# Side-chain swaps in a nanobody against a Pseudomonas TonB protein

The target is a TonB family protein of the ferric siderophore uptake system in Pseudomonas.

Target sequence: MRRSWEGRVILRIKVLPNGRAGAVEVTKSSGKPVLDEAAVEAVRNWKFIPAKRGDTPIEGFATQTIDFKLPE

Starting nanobody, numbered sequentially along the chain: QVQLVESGGGVVQPGRSLRLSCAASGFISGVRGMGWYRQAPGKQRELVASIRIASGTINYADSVKGRFTISRDNSKNTMYLQMNSLKPEDTAVYYCAKIIRWRGGEVFYWGQGTQVTVSS

A model of the two together, with the target as the first chain:
Amino acid sequence: MRRSWEGRVILRIKVLPNGRAGAVEVTKSSGKPVLDEAAVEAVRNWKFIPAKRGDTPIEGFATQTIDFKLPE
Amino acid sequence: QVQLVESGGGVVQPGRSLRLSCAASGFISGVRGMGWYRQAPGKQRELVASIRIASGTINYADSVKGRFTISRDNSKNTMYLQMNSLKPEDTAVYYCAKIIRWRGGEVFYWGQGTQVTVSS
């Protein structure tokens, strides 16, 4: 039924004008809360390039697919 | 808006070449590796080529050694896959990935993919 990957999470991330993640939504759960939460925590530590209106940074959104492949 | 964007895919005849590009937007700290993976219909996603960031060590799947070359252009934050002598079995969606270590395993951050079709 499932393929070889441990779990897949798809996130929709509000990217703030300062480049940090704001609200992070799990749009597709791995089915394992621990993996979903790990994915959300990981993206909160990222630095994004914010959307701009002219030269002014504004908020926007990004989509990110994350696969976990853990040891046996 | 996707943080990794693949391009360069297409339909080509056997024996021809394609160059895939993976442009990154933004920064992801702690990346240990980058690479290209591919997935044919009904098959699992498989490694094609990878680079370890710290050492620069490059790995290729046996099926592509001598035909494909992975490279980076740090000034453009872009990774490339030069694919020569293409064969029908290379037909797949090609994904670029950034790889981070987590709890003794790997976490893959995927792009959207670009289709490569090799047929006469």

Every structure and every change in binding described here comes from computation, not from measurement.

## CDR3 along the target's last strand

Step 1 puts leucine in place of the binder's Phe108, and the computed result is weaker binding. Phe108 lies against target Lys69 and shares a backbone hydrogen bond with target Asp67. The leucine variant cannot be placed reliably on the target, so there are no new contacts to explain the loss. The starting design remains the running best.

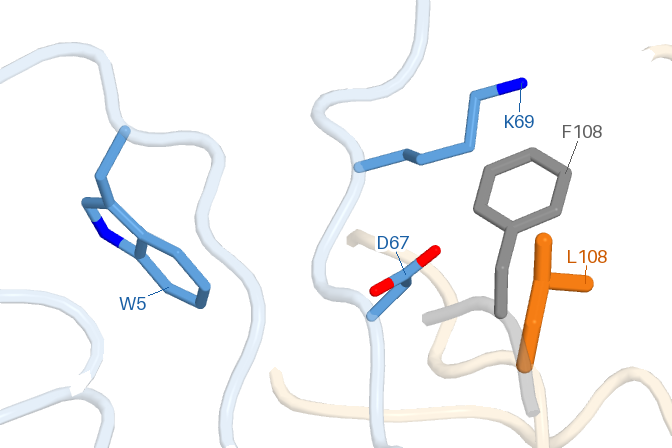
Leucine (orange) in place of Phe108 (gray), with target Trp5, Asp67 and Lys69 in blue. Here and below, any dashes link polar atoms that lie close in one sampled model; a bond that most other predictions lack is treated as absent in the text.

Step 2 puts isoleucine in place of Gly104. Judged against the running best, it confers essentially no change in predicted binding. Glycine only grazes target Pro71, whereas isoleucine rests on target Leu70. An added hydrophobic contact does not always pay, and the swap is not kept.

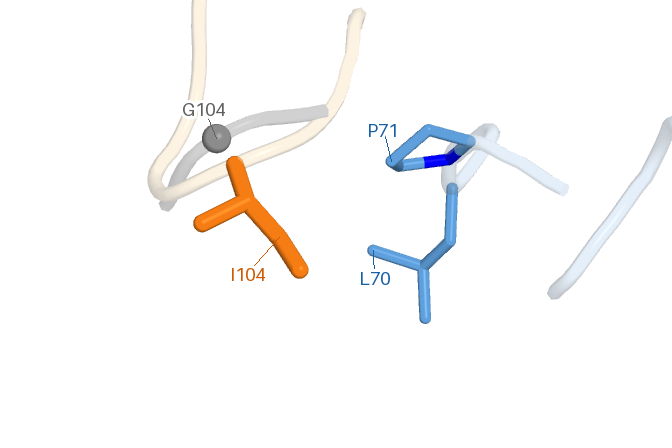
Isoleucine in place of Gly104, with target Leu70 and Pro71.

Step 3, with tryptophan in place of Gly105 and phenylalanine in place of Tyr109, is worth a look because it greatly improves predicted binding. Gly105 hardly reaches the target, but the broad indole of Trp105 covers target Leu35 and Phe68, plausibly burying hydrophobic surface between helix and strand. Phe109 keeps tyrosine's contacts with target Trp46, Gln64 and Ile66.

Elsewhere, binder Arg103 gains a salt bridge with target Glu41, and binder Trp102 leaves target Leu35. This step alone cannot divide the credit between the swaps, and both carry forward.

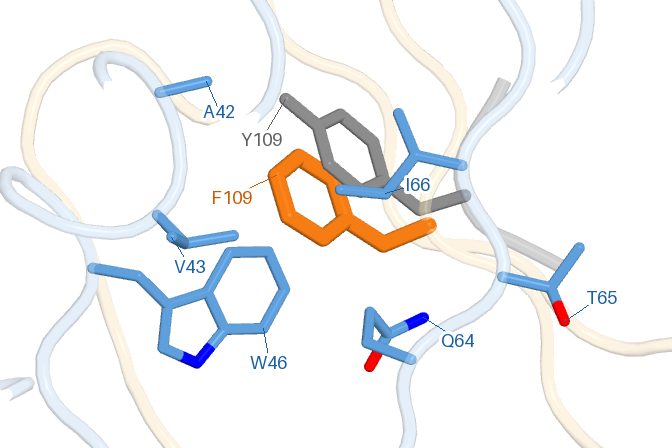
Phenylalanine in place of Tyr109, with target residues including Trp46, Gln64 and Ile66.

## The aromatic patch around target Trp46

Step 4 puts valine in place of Gly26, in CDR1. For this variant, we'd expect binding to be stronger than the running best's. Glycine skims the target loop from Lys47 to Ile49, while valine nestles against the rings of target Trp46 and Phe48. New backbone hydrogen bonds join binder Gln1 to target Thr63 and binder Ser25 to target Ile49, which binder Phe27 now touches too. A small hydrophobic group seems to seat this whole edge better, and Val26 is kept.

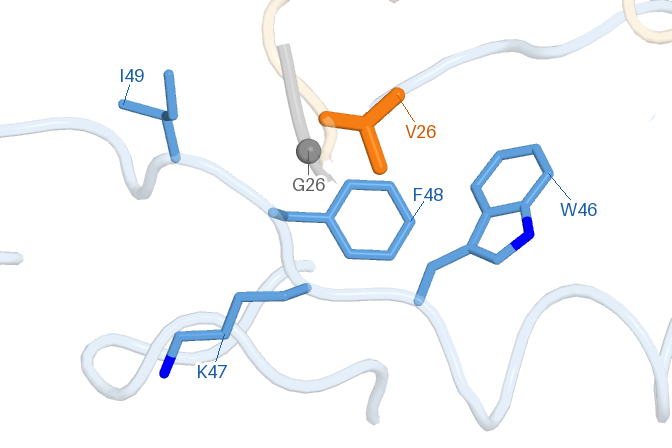
Valine in place of Gly26, with target Trp46, Lys47, Phe48 and Ile49.

In step 5, with tyrosine in place of Val26, predicted binding falls. Tyrosine meets the same two target rings and adds a hydrogen bond to target Gln64. The contacts alone don't account for the drop, though fitting the larger side chain may cost more than that bond returns. Val26 stays.

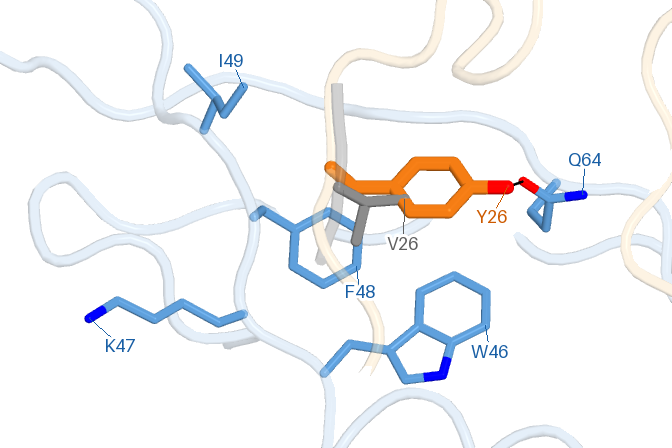
Tyrosine in place of Val26, with target residues including Trp46, Phe48 and Gln64.

Step 6 restores tyrosine in place of Phe109, and binding is computed to be weaker. Either ring sits against target Trp46, Gln64 and Ile66, but with tyrosine, binder Phe27 loses touch with target Ile49. This reversal isolates one swap from step 3 and suggests that a hydroxyl is unwelcome in these largely nonpolar surroundings. Phe109 is retained.

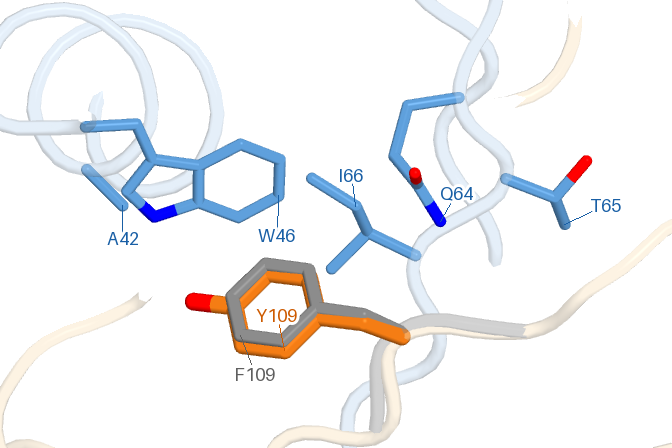
Tyrosine in place of Phe109, with target residues including Trp46, Gln64 and Ile66.

## CDR3 between helix and strand

Step 7 combines lysine in place of Arg103 with leucine in place of Phe108. Judged against the running best, the pair confers sharply diminished binding in the model. Lys103 forms a salt bridge with target Glu41, which arginine by now only brushes. Leu108 holds on to target Asp67 and Lys69 but lacks phenylalanine's contact with target Trp5.

The disturbance spreads, as binder Trp105 and Phe109 part from target Leu70 and Ile66, respectively, and binder Trp110 loses its backbone hydrogen bond with target Thr65. Step 1 makes leucine a suspect, without clearing lysine. Neither swap is kept.

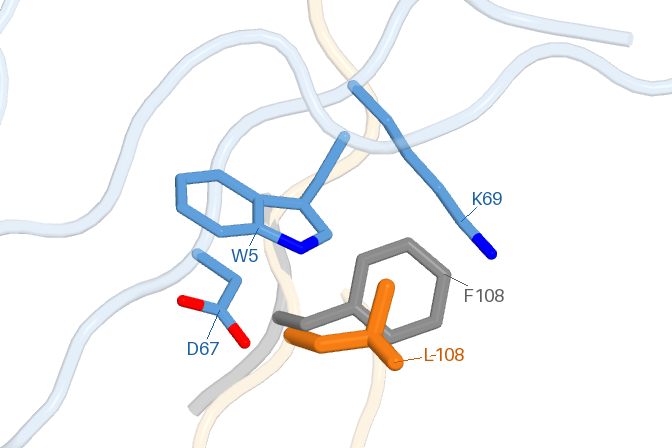
Leucine in place of Phe108, with target Trp5, Asp67 and Lys69.

Step 8, leucine in place of Gly104, merits a look because it improves modelled binding. Like glycine, leucine makes only glancing contact near target Pro71. Meanwhile, binder Trp105 gains a hydrogen bond to the backbone of target Trp5, and binder Phe108 loses contact with that residue. The benefit may come indirectly, through a loop shape that the differently branched isoleucine does not encourage. Leu104 joins the running best.

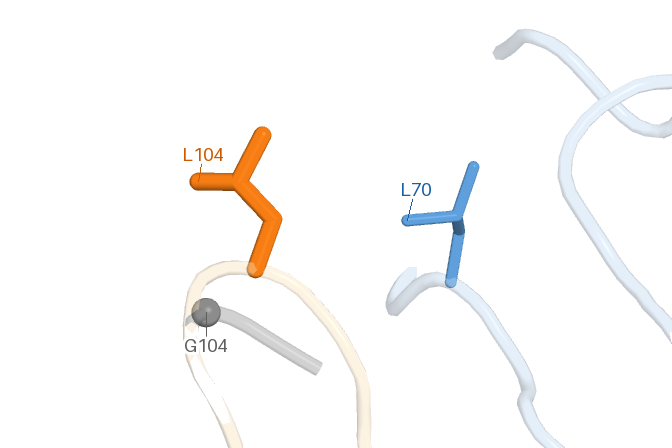
Leucine in place of Gly104, with target Leu70.

Step 9 puts threonine in place of Val107, and we'd expect this variant to bind more weakly than the running best. Both side chains lean on target Phe68, but threonine trades a methyl for a hydroxyl, probably a poorer partner for the ring. Binder Trp102 also shifts from target Phe68 toward the helix at Ala38, Glu41 and Ala42, and binder Trp105 loses its hydrogen bond to target Trp5. Val107 stays.

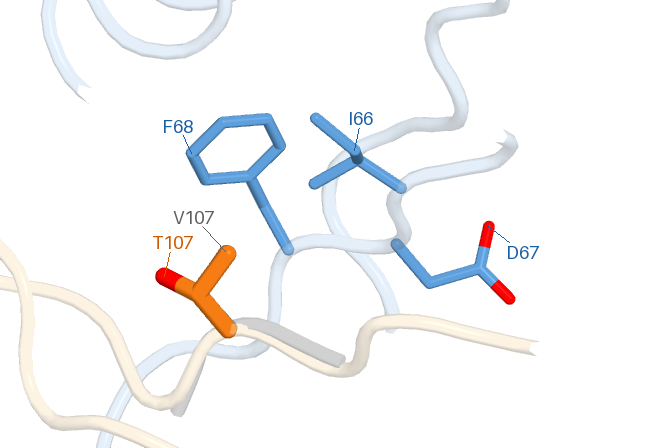
Threonine in place of Val107, with target Ile66, Asp67 and Phe68.

## CDR1 and the tip of CDR3

In step 10, with tryptophan in place of Val26 and leucine in place of Ile28, predicted binding falls steeply. Trp26 retains contact with target Trp46 and Phe48 and adds a hydrogen bond to target Gln64, while Leu28, like isoleucine, touches target Trp46. The resemblance to Tyr26 suggests excess bulk, but the contacts show no clear cause and either swap could contribute. Both are dropped.

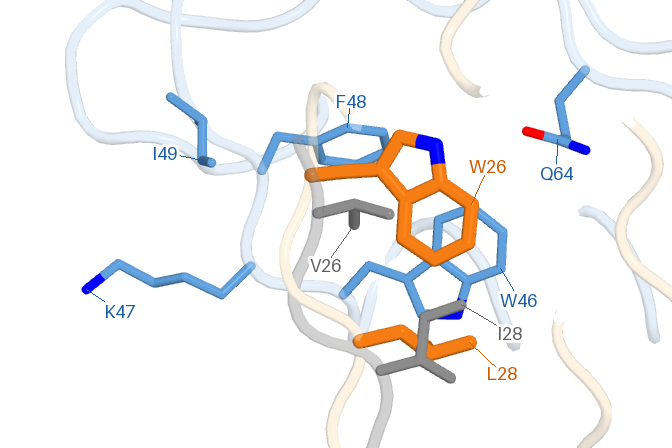
Tryptophan in place of Val26 and leucine in place of Ile28, with target residues including Trp46, Phe48 and Gln64.

Step 11 puts aspartate in place of Val26, and the computation gives weaker binding. Aspartate gives up valine's contacts with target Trp46 and Phe48 and scarcely reaches target Lys47. Binder Ser25 switches its hydrogen bond from the backbone of target Ile49 to that of Lys47. A charged group appears ill suited to this aromatic patch, and Val26 remains.

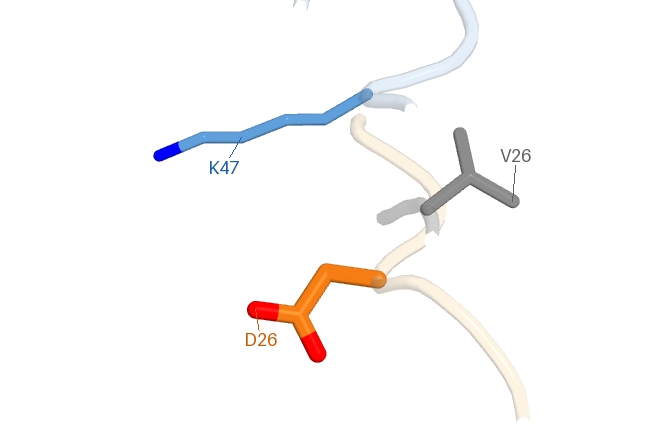
Aspartate in place of Val26, with target Lys47 and the old binder laid onto the new pose.

Step 12 pairs phenylalanine in place of Trp102 with tyrosine in place of Leu104. Set against the running best, they confer much poorer predicted binding. Trp102 spans target Ala38 and Phe68, but the smaller ring reaches only Ala38. Tyr104 stays at the fringe, as leucine does, and binder Glu106 comes away from target Pro71. Losing the bridge from helix to strand may matter, though neither swap is tested alone. Neither carries forward.

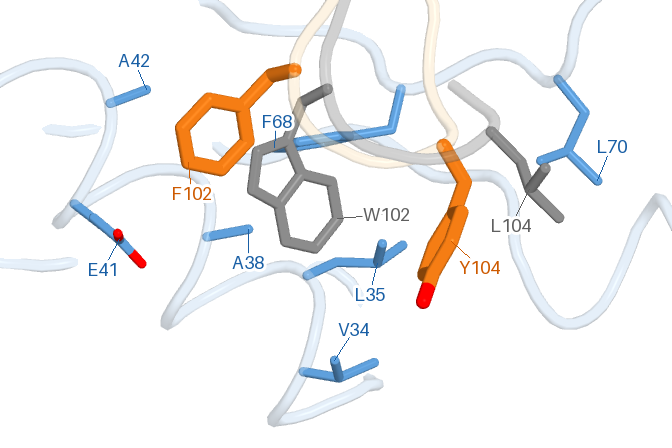
Phenylalanine in place of Trp102 and tyrosine in place of Leu104, with target residues including Ala38, Phe68 and Leu70.

Step 13, isoleucine in place of Val26, is worth a look because it impairs predicted binding. Both residues contact target Trp46 and Phe48, so no missing partner explains the result. Taken with glycine and tyrosine, it suggests a narrow size preference, where even one extra carbon is too much. Val26 is kept.

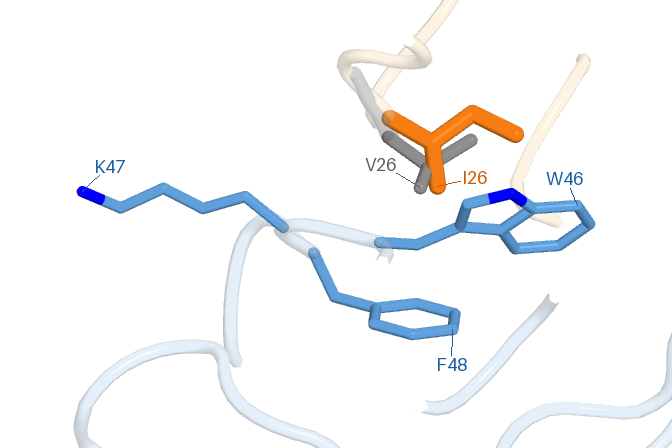
Isoleucine in place of Val26, with target Trp46, Lys47 and Phe48.

## The surface between target Trp5 and Phe68

Step 14 puts lysine in place of Trp105, for which we'd expect binding weaker than the running best's. Tryptophan lies across target Leu35, Phe68, Lys69 and Leu70 and hydrogen-bonds to the backbone of target Trp5. Of these, lysine keeps only Leu35, while adding a salt bridge with target Glu6. Binder Phe108 and Trp110 pick up target Trp5, and binder Glu106 loses target Pro71. The new charge pair apparently cannot repay the lost packing, so Trp105 stays.

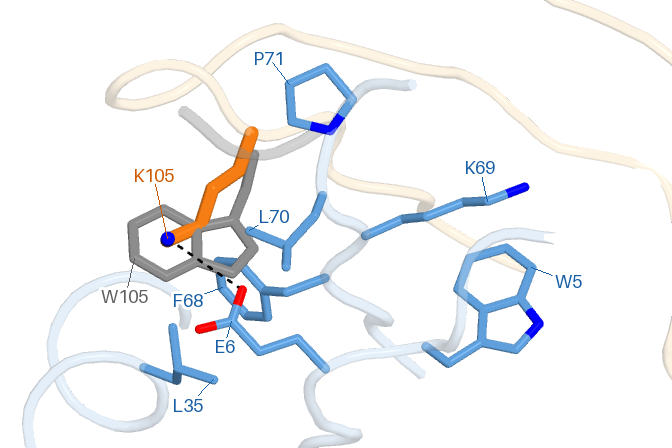
Lysine in place of Trp105, with target residues including Trp5, Glu6, Leu35 and Phe68.

In step 15, with methionine in place of Trp105, modelled binding stays about level. Methionine preserves the contacts with target Phe68, Lys69 and Leu70 and rests against target Trp5 and Glu6, while binder Trp102 takes up target Val34 and Leu35. Hydrophobic coverage thus seems more important here than the indole's hydrogen bond. The running best keeps Trp105.

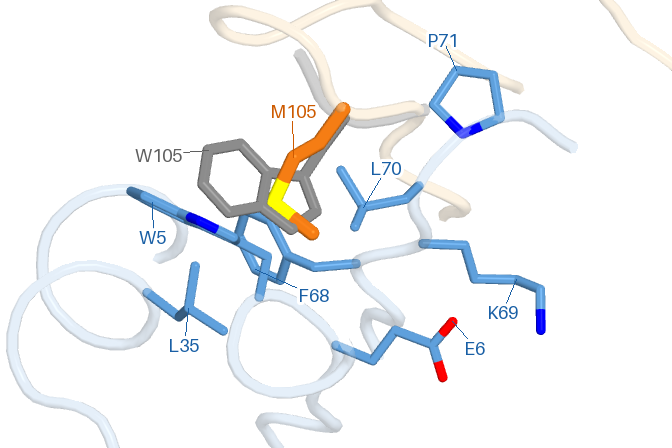
Methionine in place of Trp105, with target residues including Trp5, Glu6, Phe68 and Leu70.

## The Trp46 loop and the strand edge

Step 16 puts phenylalanine in place of Ile28, in CDR1, and computed binding is far weaker. Old and new side chains both contact target Trp46, which leaves the large loss unexplained. A rigid ring may simply fit this spot less well than a compact aliphatic group. Ile28 remains.

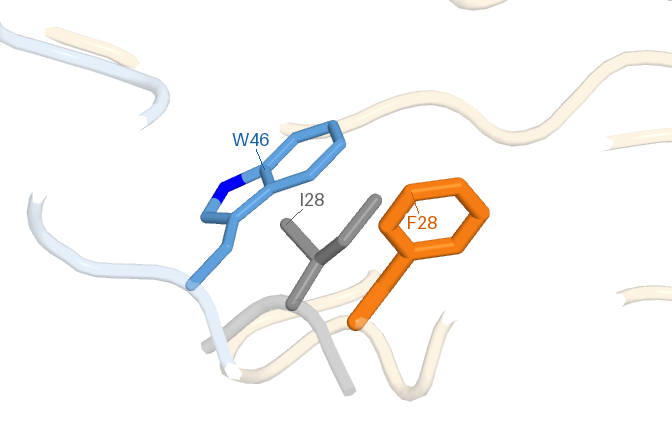
Phenylalanine in place of Ile28, with target Trp46.

Step 17 puts tryptophan in place of Phe108. Judged against the running best, it confers greatly diminished binding in the model. Tryptophan keeps the backbone bond to target Asp67 and the contact with target Lys69, and now also presses against Asp67. Since leucine fares poorly too, the site may favor a ring of phenylalanine's size. The swap is dropped.

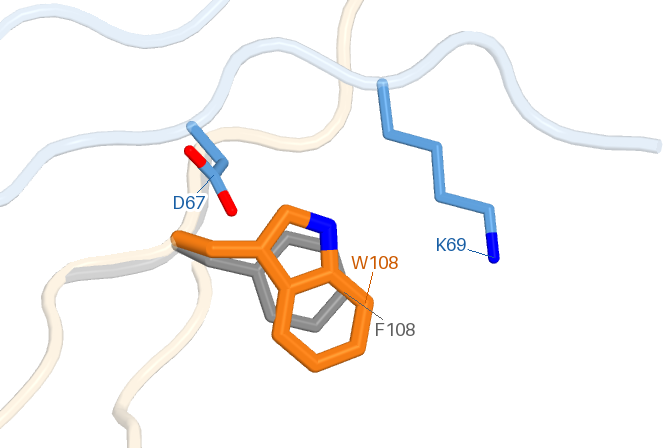
Tryptophan in place of Phe108, with target Asp67 and Lys69.

Step 18, glutamate in place of Phe27, deserves a look because it hardly moves predicted binding. The backbone hydrogen bond with target Lys47 survives, and glutamate also lies along that lysine. Tolerance of such different chemistry suggests that this position works mainly through its backbone. Phe27 stays.

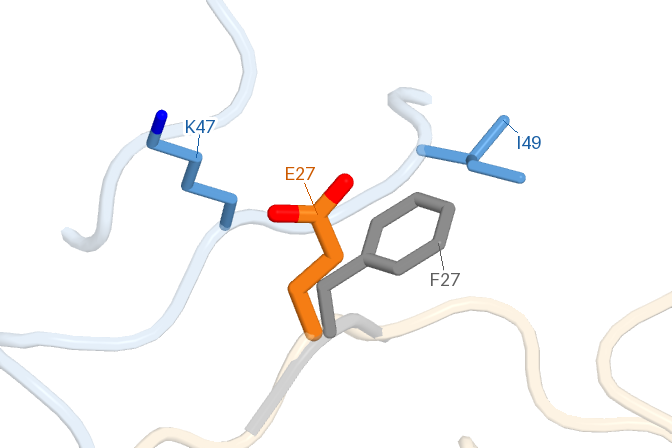
Glutamate in place of Phe27, with target Lys47 and Ile49.

Step 19 puts glutamine in place of Phe27 and lysine in place of Phe109. For this variant, we'd expect binding far weaker than the running best's. Gln27 loses the backbone bond to target Lys47, and Lys109 keeps target Trp46 and Gln64 but not Ile66. Despite some new contacts elsewhere, binder Gln1 and Ser25 lose their backbone bonds to target Thr63 and Ile49. A charge at the nonpolar site of Phe109 is a plausible cause, though the swaps are not separated. Both are discarded.

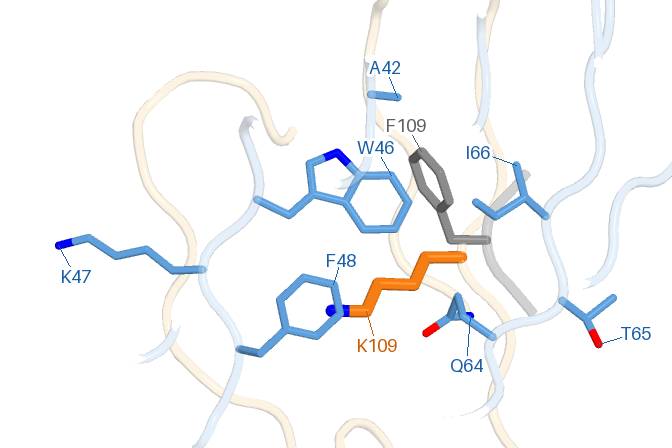
Lysine in place of Phe109, with target residues including Trp46, Gln64 and Ile66.

## The whole interface

The best design overall comes from step 8 and is predicted to bind far more tightly than the start. It carries valine in place of Gly26, leucine in place of Gly104, tryptophan in place of Gly105 and phenylalanine in place of Tyr109.

Final sequence: QVQLVESGGGVVQPGRSLRLSCAASVFISGVRGMGWYRQAPGKQRELVASIRIASGTINYADSVKGRFTISRDNSKNTMYLQMNSLKPEDTAVYYCAKIIRWRLWEVFFWGQGTQVTVSS

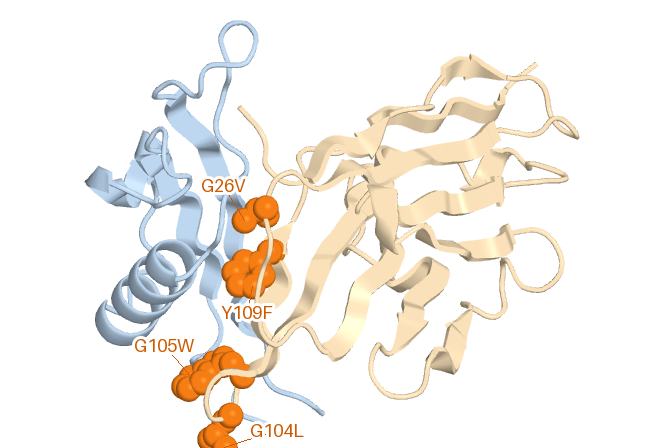
The final complex, with the target pale blue, the binder pale orange and the side chains that differ from the start as orange spheres.

The predictions favor a binder that covers two hydrophobic patches while pairing its backbone with the target's. Around target Trp46, they favor valine at binder position 26, isoleucine at 28 and phenylalanine at 109. Around target Phe68, they favor valine at binder position 107 and a large hydrophobic residue, tryptophan or methionine, at 105. Binder Trp102 also seems worth keeping, on less direct evidence. Phenylalanine is preferred at 108 and leucine at 104, while position 27 accepts glutamate.

Backbone hydrogen bonds from binder Gln1, Ser25, Phe27, Glu106, Phe108 and Trp110 frame these patches in the model. The predictions discourage extra bulk at 26, 28 and 108, a charge at 26 or 105, and a hydroxyl at 107 or 109. On this target, they favor a closely fitting nonpolar side chain over a hydrogen bond or salt bridge gained at the expense of that fit.